Nanobody designs against a Streptomycetaceae carrier domain-containing protein

The target is a carrier domain-containing protein from Streptomycetaceae, with the sequence: MPVTAYPGLVAFIADKAEIPIEEVDPERTLEDLSLDSLTLIEIALYIQRAYGIEVPEGDLVLGQKLSEWAAYLDERSGR

The starting nanobody, numbered sequentially along its chain, is: DVQLVESGGGLVQPGGSLRLSCAASESIFRLRQMAWYRQGPGEQRELVAVISNKGSALYADSVKGRFTISRDNAKNMVYLLMSNLRPEDTAVYYCNRVDSEPWGQGTQVTVSS

The two are predicted to dock like this:
């Protein structure tokens, strides 16, 4: 998982899912971690605060893998 | 009452080392992930390292291999051992829970020849 590029995001997700950070698997989805659409909104707000990246409604969804979240951020940050 | 007190910063030459300490209240610390952040001149605060309550850690790419986060759960302490310091590591360093308020005063680390 490209978790090392976004350790703050991984830590935020782990906190919401109440699991250790080492259990955040890039091949899983927020839905797999039993997180809901309210948490999706919280994560989008976190991304804005932490990385300055706006996440319009619908760009990221519960069913996407965490690796796809990282790829989305890479494209928006110019990485 | 919530309290975070960072210490251990200072002026150090490139290639040097420092160990930062963070004293946290039990209510902040117990069973929580703890993190070190830093804020350089004119920059936003960024996460440097995070450690789970069980001791697993993640690091920003810019410090991986040079910094080590650790914790002492009995004393409610978090540490950041910084090695091979570079001028770009110059910042005010803060400890906290992940993305949470309030913040402490921080501790200044200055890496300069």
């Amino acid at each position: 998982m490209p978790v090392t590029a976004y350790p703050g995001l991984v830590a935020f997700i782990a906190d919401k899912a109440e699991i250790p950070i080492e259990e955040v698997d890039p091949e899983r989805t927020l839905e797999d971690l039993s997180l809901d659409s309210l948490t999706l909104i919280e994560i989008a707000l976190y991304i804005q605060r932490a990385y300055g990246i706006e996440v319009p409604e619908g760009d990221l969804v519960l069913g996407q893998k965490l690796s796809e979240w990282a790829a989305y951020l890479d494209e928006r940050s110019g990485r | 009452d919530v309290q975070l007190v960072e210490s251990g910063g200072g002026l150090v030459q490139p290639g040097g080392s420092l160990r930062l300490s963070c004293a946290a209240s039990e209510s902040i610390f117990r069973l929580r992930q703890m993190a070190w952040y830093r804020q350089g001149p004119g920059e936003q605060r960024e996460l440097v390292a995070v450690i789970s309550n069980k001791g697993s850690a993640l690091y920003a790419d810019s410090v991986k291999g040079r910094f080590t986060i650790s914790r002492d759960n009995a004393k409610n302490m978090v540490y950041l051992l910084m090695s091979n310091l570079r001028p770009e590591d110059t910042a005010v360093y803060y400890c906290n829970r992940v993305d949470s308020e309030p913040w402490g005063q921080g501790t200044q680390v200055t890496v300069s020849s």

Every structure and every effect on binding described here comes from computation, not experiment.

The first step makes three replacements in the nanobody's CDR2, S56I+L58R+Y59H. S56 hydrogen-bonds to the target's E22, L58 rests against its P7, V10 and I21, and Y59 grazes its T4 and P7. Predicted affinity falls, and the starting nanobody remains the working design. The variant has no reliable pose, so its contacts are unknown, but placing a charged arginine on a nonpolar patch may be costly.

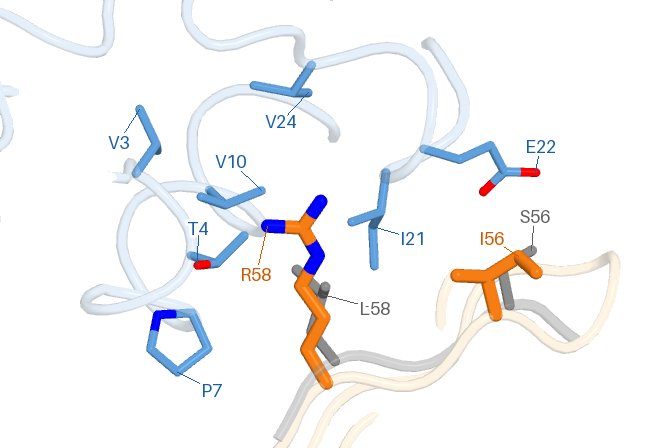
L58R and S56I near target P7, V10, I21 and E22, with old side chains gray, new ones orange and target residues blue. These views use one predicted model apiece and draw its polar contacts as dashes; only those that persist from model to model count as bonds in the text.

S56L+L58I alters two of the same positions, removing the hydroxyl that bonds to target E22 and reshaping the side chain against P7, V10 and I21. The result is inferior by the score and cannot be placed with confidence. Isoleucine is as nonpolar as leucine, so shape may matter at 58, or leucine may be too large at 56.

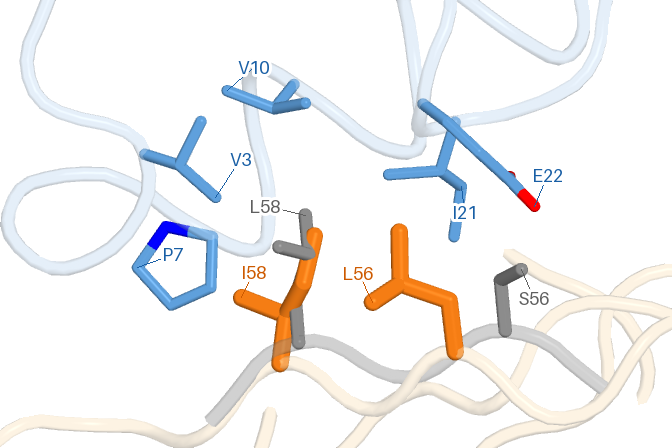
L58I and S56L beside target P7, V10, I21 and E22.

R32Y+Q33F+S56V reaches into CDR1, where R32 forms a salt bridge with target D15 and Q33 hydrogen-bonds to the backbone of A11. It also replaces the serine bonded to E22. By the model, this variant is less likely to bind, and its pose is uncertain. Giving up three polar interactions together is a plausible cause.

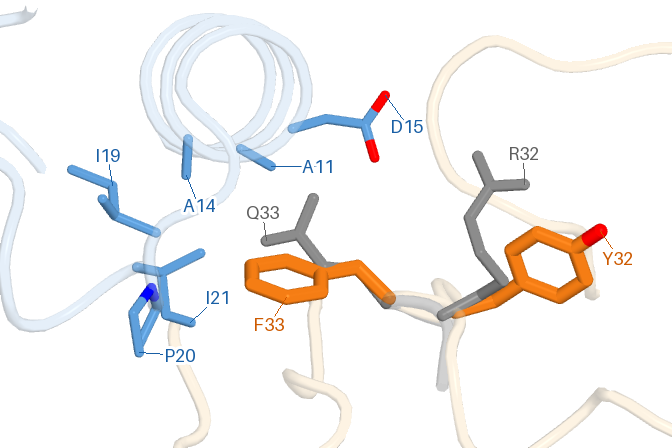
Q33F and R32Y, laid onto the earlier pose, near target A11 and D15.

In R32N+S56D+L58Y, the replaced residues are the partners of target D15, E22 and the patch around P7. A predicted loss follows, with no dependable pose. Aspartate could repel E22, while asparagine cannot offer D15 a positive charge.

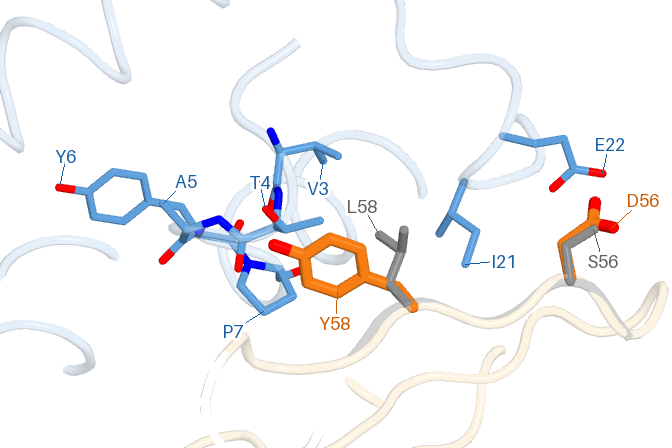
L58Y and S56D, laid onto the earlier pose, near target P7, I21 and E22.

R32K+S56K+A57N puts lysines in place of the residues bonded to target D15 and E22, and changes a CDR2 alanine that only brushes I21. Predicted affinity drops, and the model finds no convincing arrangement. Lysine could in principle pair with either acid, so matching charges appears insufficient without a suitable fit.

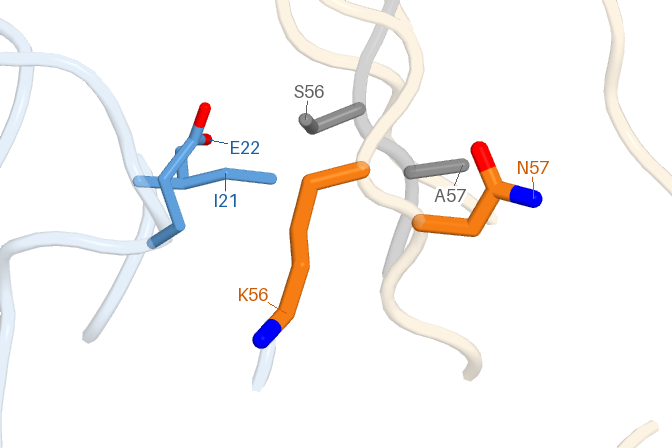
S56K and A57N beside target I21 and E22.

The next step is R32N+V50E+A57Y. R32 pairs with target D15, V50 in CDR2 lies against A11, and A57 is at the edge of I21. The variant scores as inferior and lacks a trustworthy pose. One possible reason is that glutamate at 50 buries a charge against a surface unable to compensate for it.

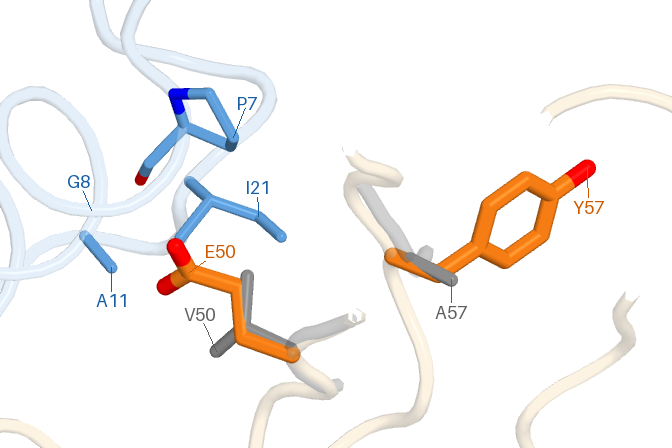
V50E and A57Y, laid onto the earlier pose, near target A11 and I21.

A57W+L58Y+D99A places two aromatics where the nanobody meets target I21, P7 and V10. It also trims D99 in CDR3, which touches F12 and Y46 and forms a salt bridge with R49. The model finds binding less likely and leaves the pose unresolved. Crowding in CDR2 or the missing charge could each be responsible.

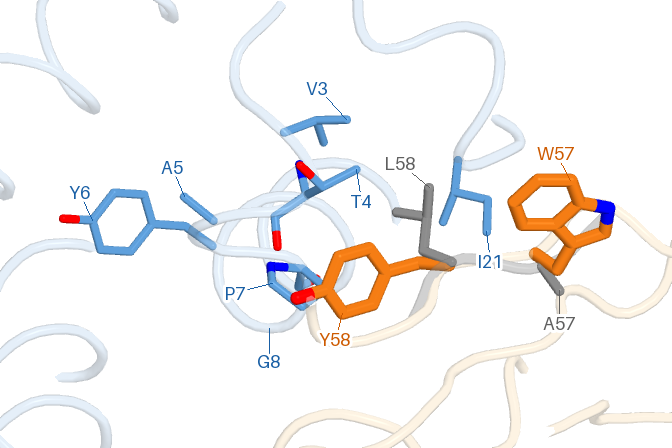
L58Y and A57W, laid onto the earlier pose, near target P7 and I21.

Q33N+R97Y shortens the CDR1 glutamine bonded to the backbone of target A11, and replaces a CDR3 arginine that has no consistent target contact. Predicted affinity rises sharply, and this becomes the working design. N33 now hydrogen-bonds to the backbone of target I19 and I21 and nestles against P20 and I21, while Y97 still makes no lasting contact.

CDR2 adjusts as well. V50 reaches target I21, and S52 meets P20 and takes over the hydrogen bond to E22 from S56. The shorter amide probably suits the exposed backbone around the target's I19–P20 loop and lets neighboring residues settle against it. Because the two replacements arrive together, an indirect contribution from Y97 remains possible.

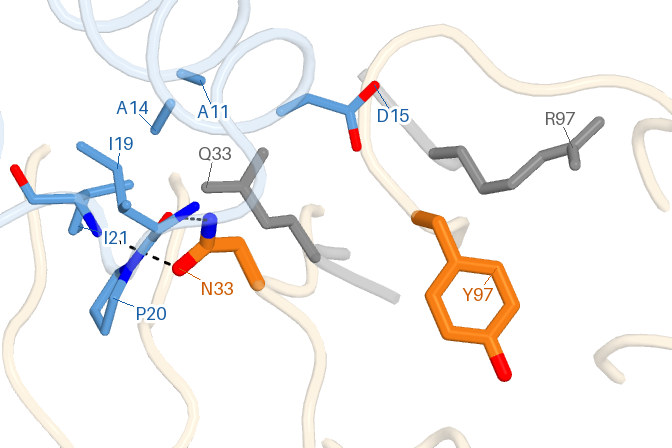
Q33N and R97Y, with target A11, D15, I19, P20 and I21.

On this new background, R32N+N53V+D99G removes the salt bridges to target D15 and R49 and D99's contact with F12. It also changes N53 in CDR2, which skims P20. The predicted loss is large, and no credible pose remains. Losing both charge pairs may leave that side of the interface poorly anchored.

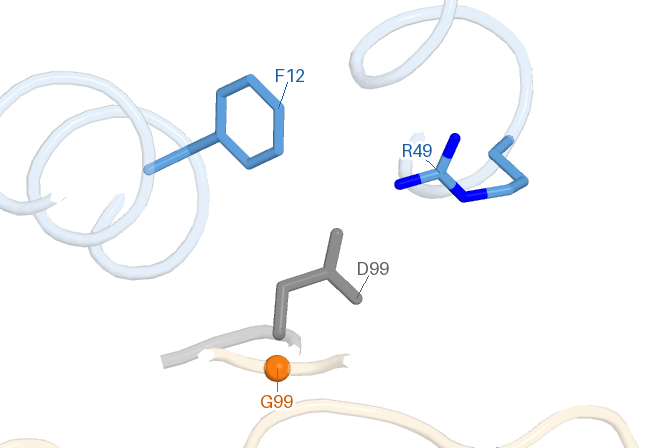
D99G, laid onto the earlier pose, beside target F12 and R49.

V50M+S56V+Y59F changes a valine lying against target A11 and I21, a serine resting on E22, and a tyrosine in faint contact with P7. The variant is far inferior by the score, with an uncertain pose. The longer methionine or the branched valine may need more room than the interface offers.

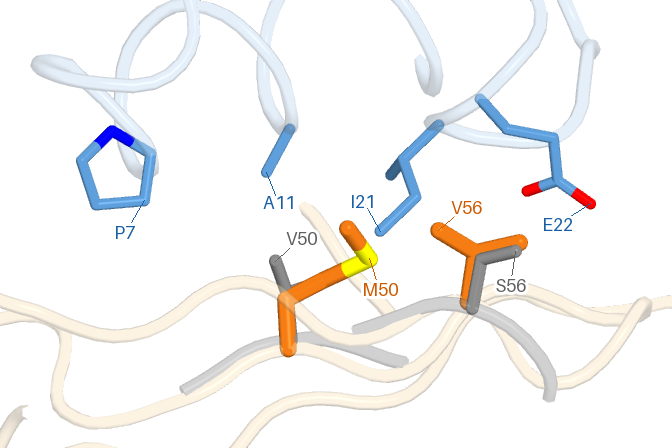
V50M and S56V, laid onto the earlier pose, near target A11, I21 and E22.

N33G+D99H removes the amide bonded to the backbone of target I19 and I21, along with the aspartate that meets F12 and R49. Predicted affinity falls steeply, and the model cannot settle on a placement. Glycine has no side chain to make those bonds and histidine has no negative charge, so two anchors are probably lost at once.

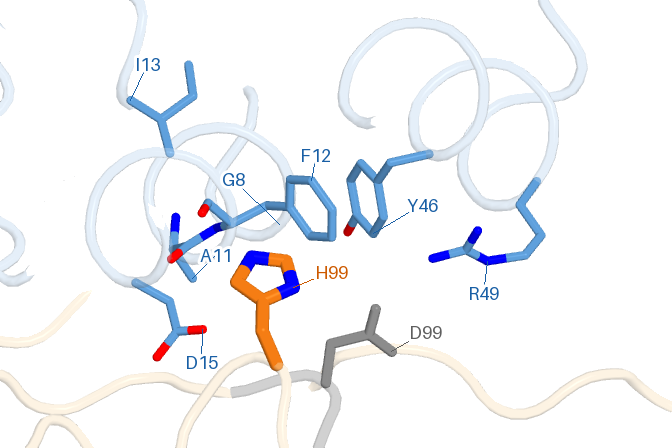
D99H, laid onto the earlier pose, near target F12, Y46 and R49.

I51L+S56P+D99F replaces a CDR2 residue that grazes target I21, the serine against E22, and the aspartate at F12 and R49. The model rates it much less likely to bind and gives no firm pose. Phenylalanine might suit the aromatic F12, but it cannot form the salt bridge, and proline may distort CDR2.

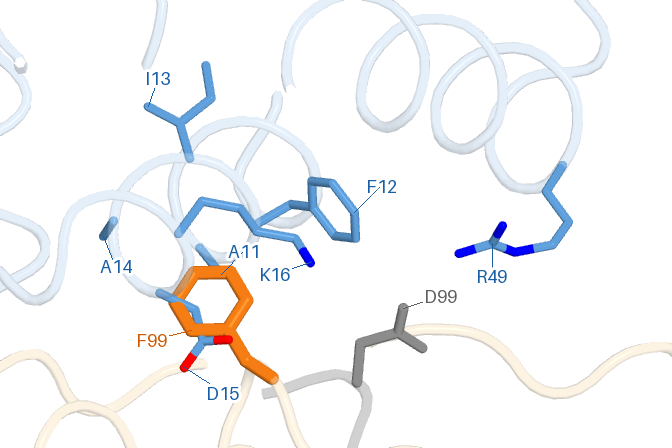
D99F, laid onto the earlier pose, near target F12 and R49.

S52K+D99E lengthens two side chains: the serine that touches target P20 and bonds to E22, and the aspartate at F12 and R49. A large predicted loss results, without a reliable pose. Both new charges complement the nearby target residues, which suggests that length matters at one or both positions.

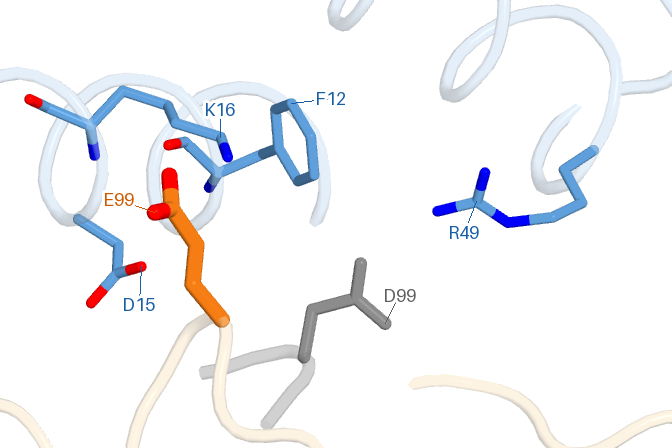
D99E, laid onto the earlier pose, near target F12 and R49.

L31G+S56A+Y59F removes a CDR1 side chain with no consistent target contact, and takes the hydroxyls from S56, against target E22, and Y59, at the fringe of P7. This brings a predicted gain, and the variant becomes the working design. G31 stays clear of the target, while A56 and F59 keep their predecessors' contacts.

Elsewhere, Y97 now lies against target D15 and V98 gains contact with F12. R32 loses its salt bridge to D15, V98 leaves A11, and D99 leaves F12. With S52 bonding to E22, the hydroxyl at 56 seems dispensable, and glycine may let CDR1 relax. The contacts do not clearly explain the gain or assign it to one replacement.

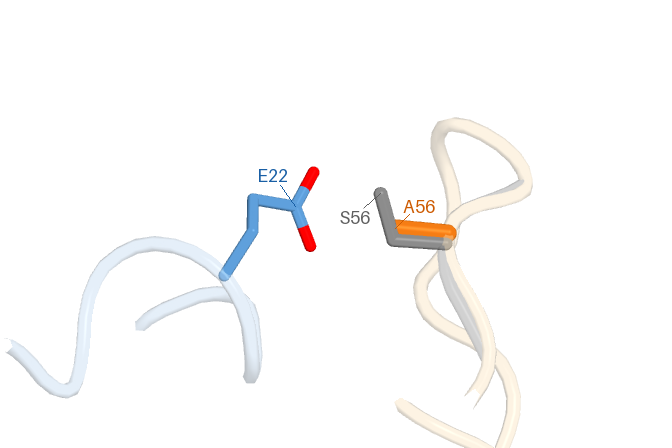
S56A beside target E22.

I51L+S52T makes two conservative replacements, at the isoleucine that brushes target I21 and the serine that meets P20 and bonds to E22. Predicted affinity falls a long way, and the pose becomes doubtful. Threonine retains the hydroxyl, but its extra methyl may not fit beside P20. Leucine could also disturb the support for CDR2.

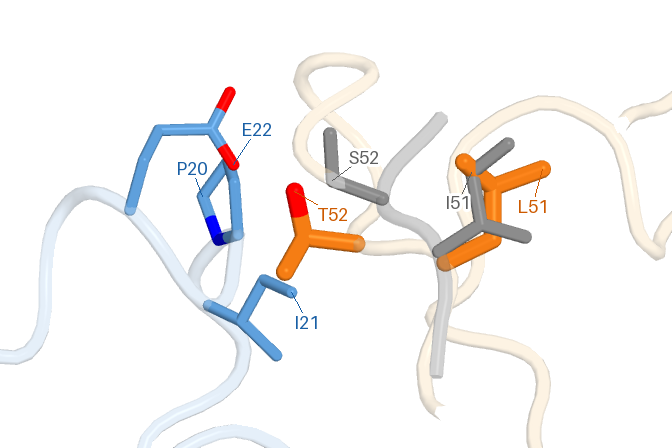
S52T and I51L, laid onto the earlier pose, near target P20, I21 and E22.

R32F+D99S replaces an arginine now only glancing off target D15, and the aspartate that rests on Y46 and pairs with R49. It is far inferior by the score and has no convincing placement. Since R32 makes so little contact, the missing salt bridge at 99 is the likelier cause.

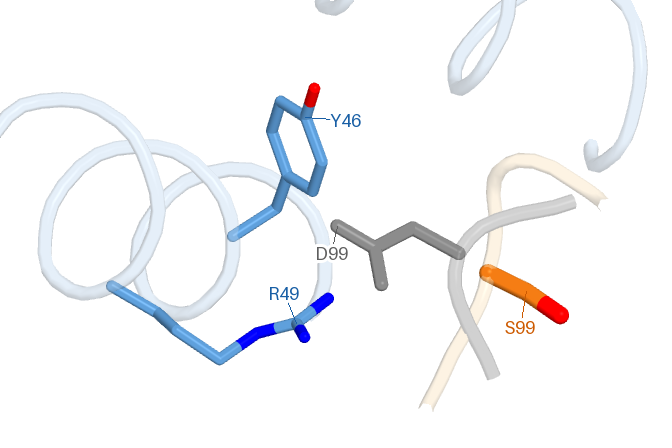
D99S beside target Y46 and R49.

V50R+D99G changes the valine against target A11 and I21 and again removes the partner of Y46 and R49. Binding is much less likely by the model, which cannot fix a pose. Like glutamate and methionine before it, arginine is longer than valine and may overfill this spot, compounding the loss of the aspartate.

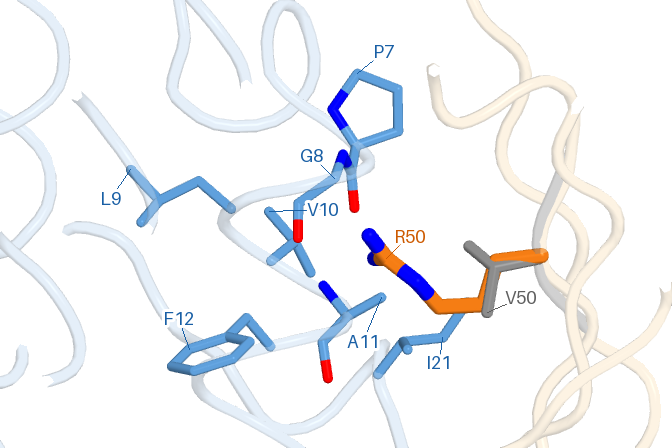
V50R, laid onto the earlier pose, near target A11 and I21.

S52N+D99S exchanges the serine at target P20 and E22 for an amide, and the aspartate at Y46 and R49 for a neutral side chain. Predicted affinity drops heavily, with no dependable pose. Both new residues can hydrogen-bond, but that apparently cannot substitute for the original size at 52, the charge at 99, or both.

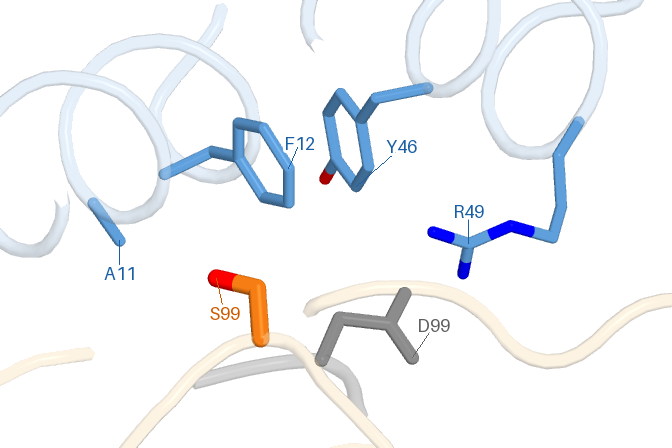
D99S, laid onto the earlier pose, near target F12, Y46 and R49.

N53W+L58K enlarges a residue at the edge of target P20 and replaces the leucine covering T4, P7, V10 and I21. The predicted loss is large, and the placement is unresolved. Lysine probably suits this mostly nonpolar patch poorly, though the bulky tryptophan may share the blame.

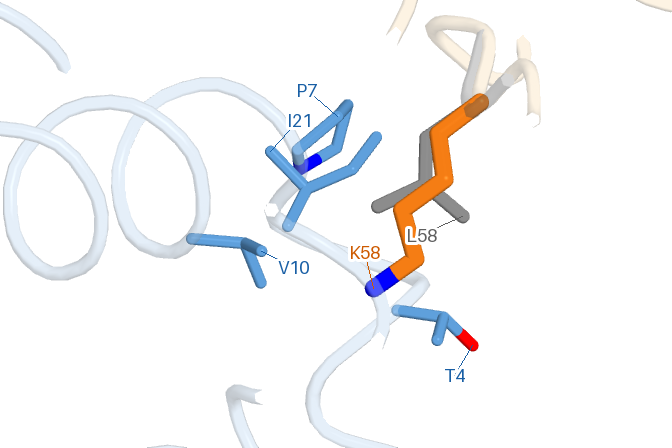
L58K beside target T4, P7, V10 and I21.

The best design overall carries L31G+Q33N+S56A+Y59F+R97Y. It is far superior to the start by the score, and its interface is predicted with confidence. Its sequence is: DVQLVESGGGLVQPGGSLRLSCAASESIFRGRNMAWYRQGPGEQRELVAVISNKGAALFADSVKGRFTISRDNAKNMVYLLMSNLRPEDTAVYYCNYVDSEPWGQGTQVTVSS

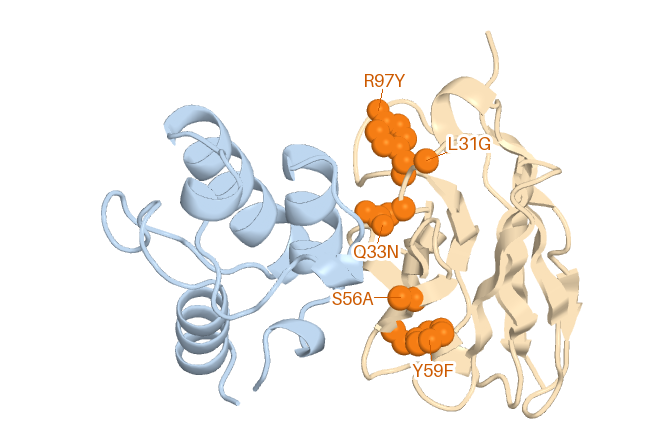
The whole final complex, with the target pale blue, the nanobody pale orange and side chains that differ from the start as orange spheres.

Against this target, the predictions favor compact nonpolar side chains over the helical surface formed by P7, G8, V10, A11 and I21, supplied by the nanobody's framework L47 and its V50 and L58. Around the target's I19–P20 loop they favor short polar residues: N33 to bond with the backbone of I19 and I21, and S52 to sit against P20 and bond with E22. Position 56 appears to need only a small side chain, such as alanine.

In CDR3, the favored arrangement has Y97 against target D15, V98 against F12 and D15, and an aspartate at 99 that touches Y46 and pairs with R49. Framework D61 adds a salt bridge to target R79, whereas the one from R32 to D15 appears dispensable.

The predictions disfavor charge or extra bulk at 50 and 58, larger residues at 52 and 56, and removing the amide at 33. Every variant that replaces D99 scores lower, even the one with glutamate. Since each step combines replacements, these preferences are inferred from recurring patterns, and none is established for a single position alone.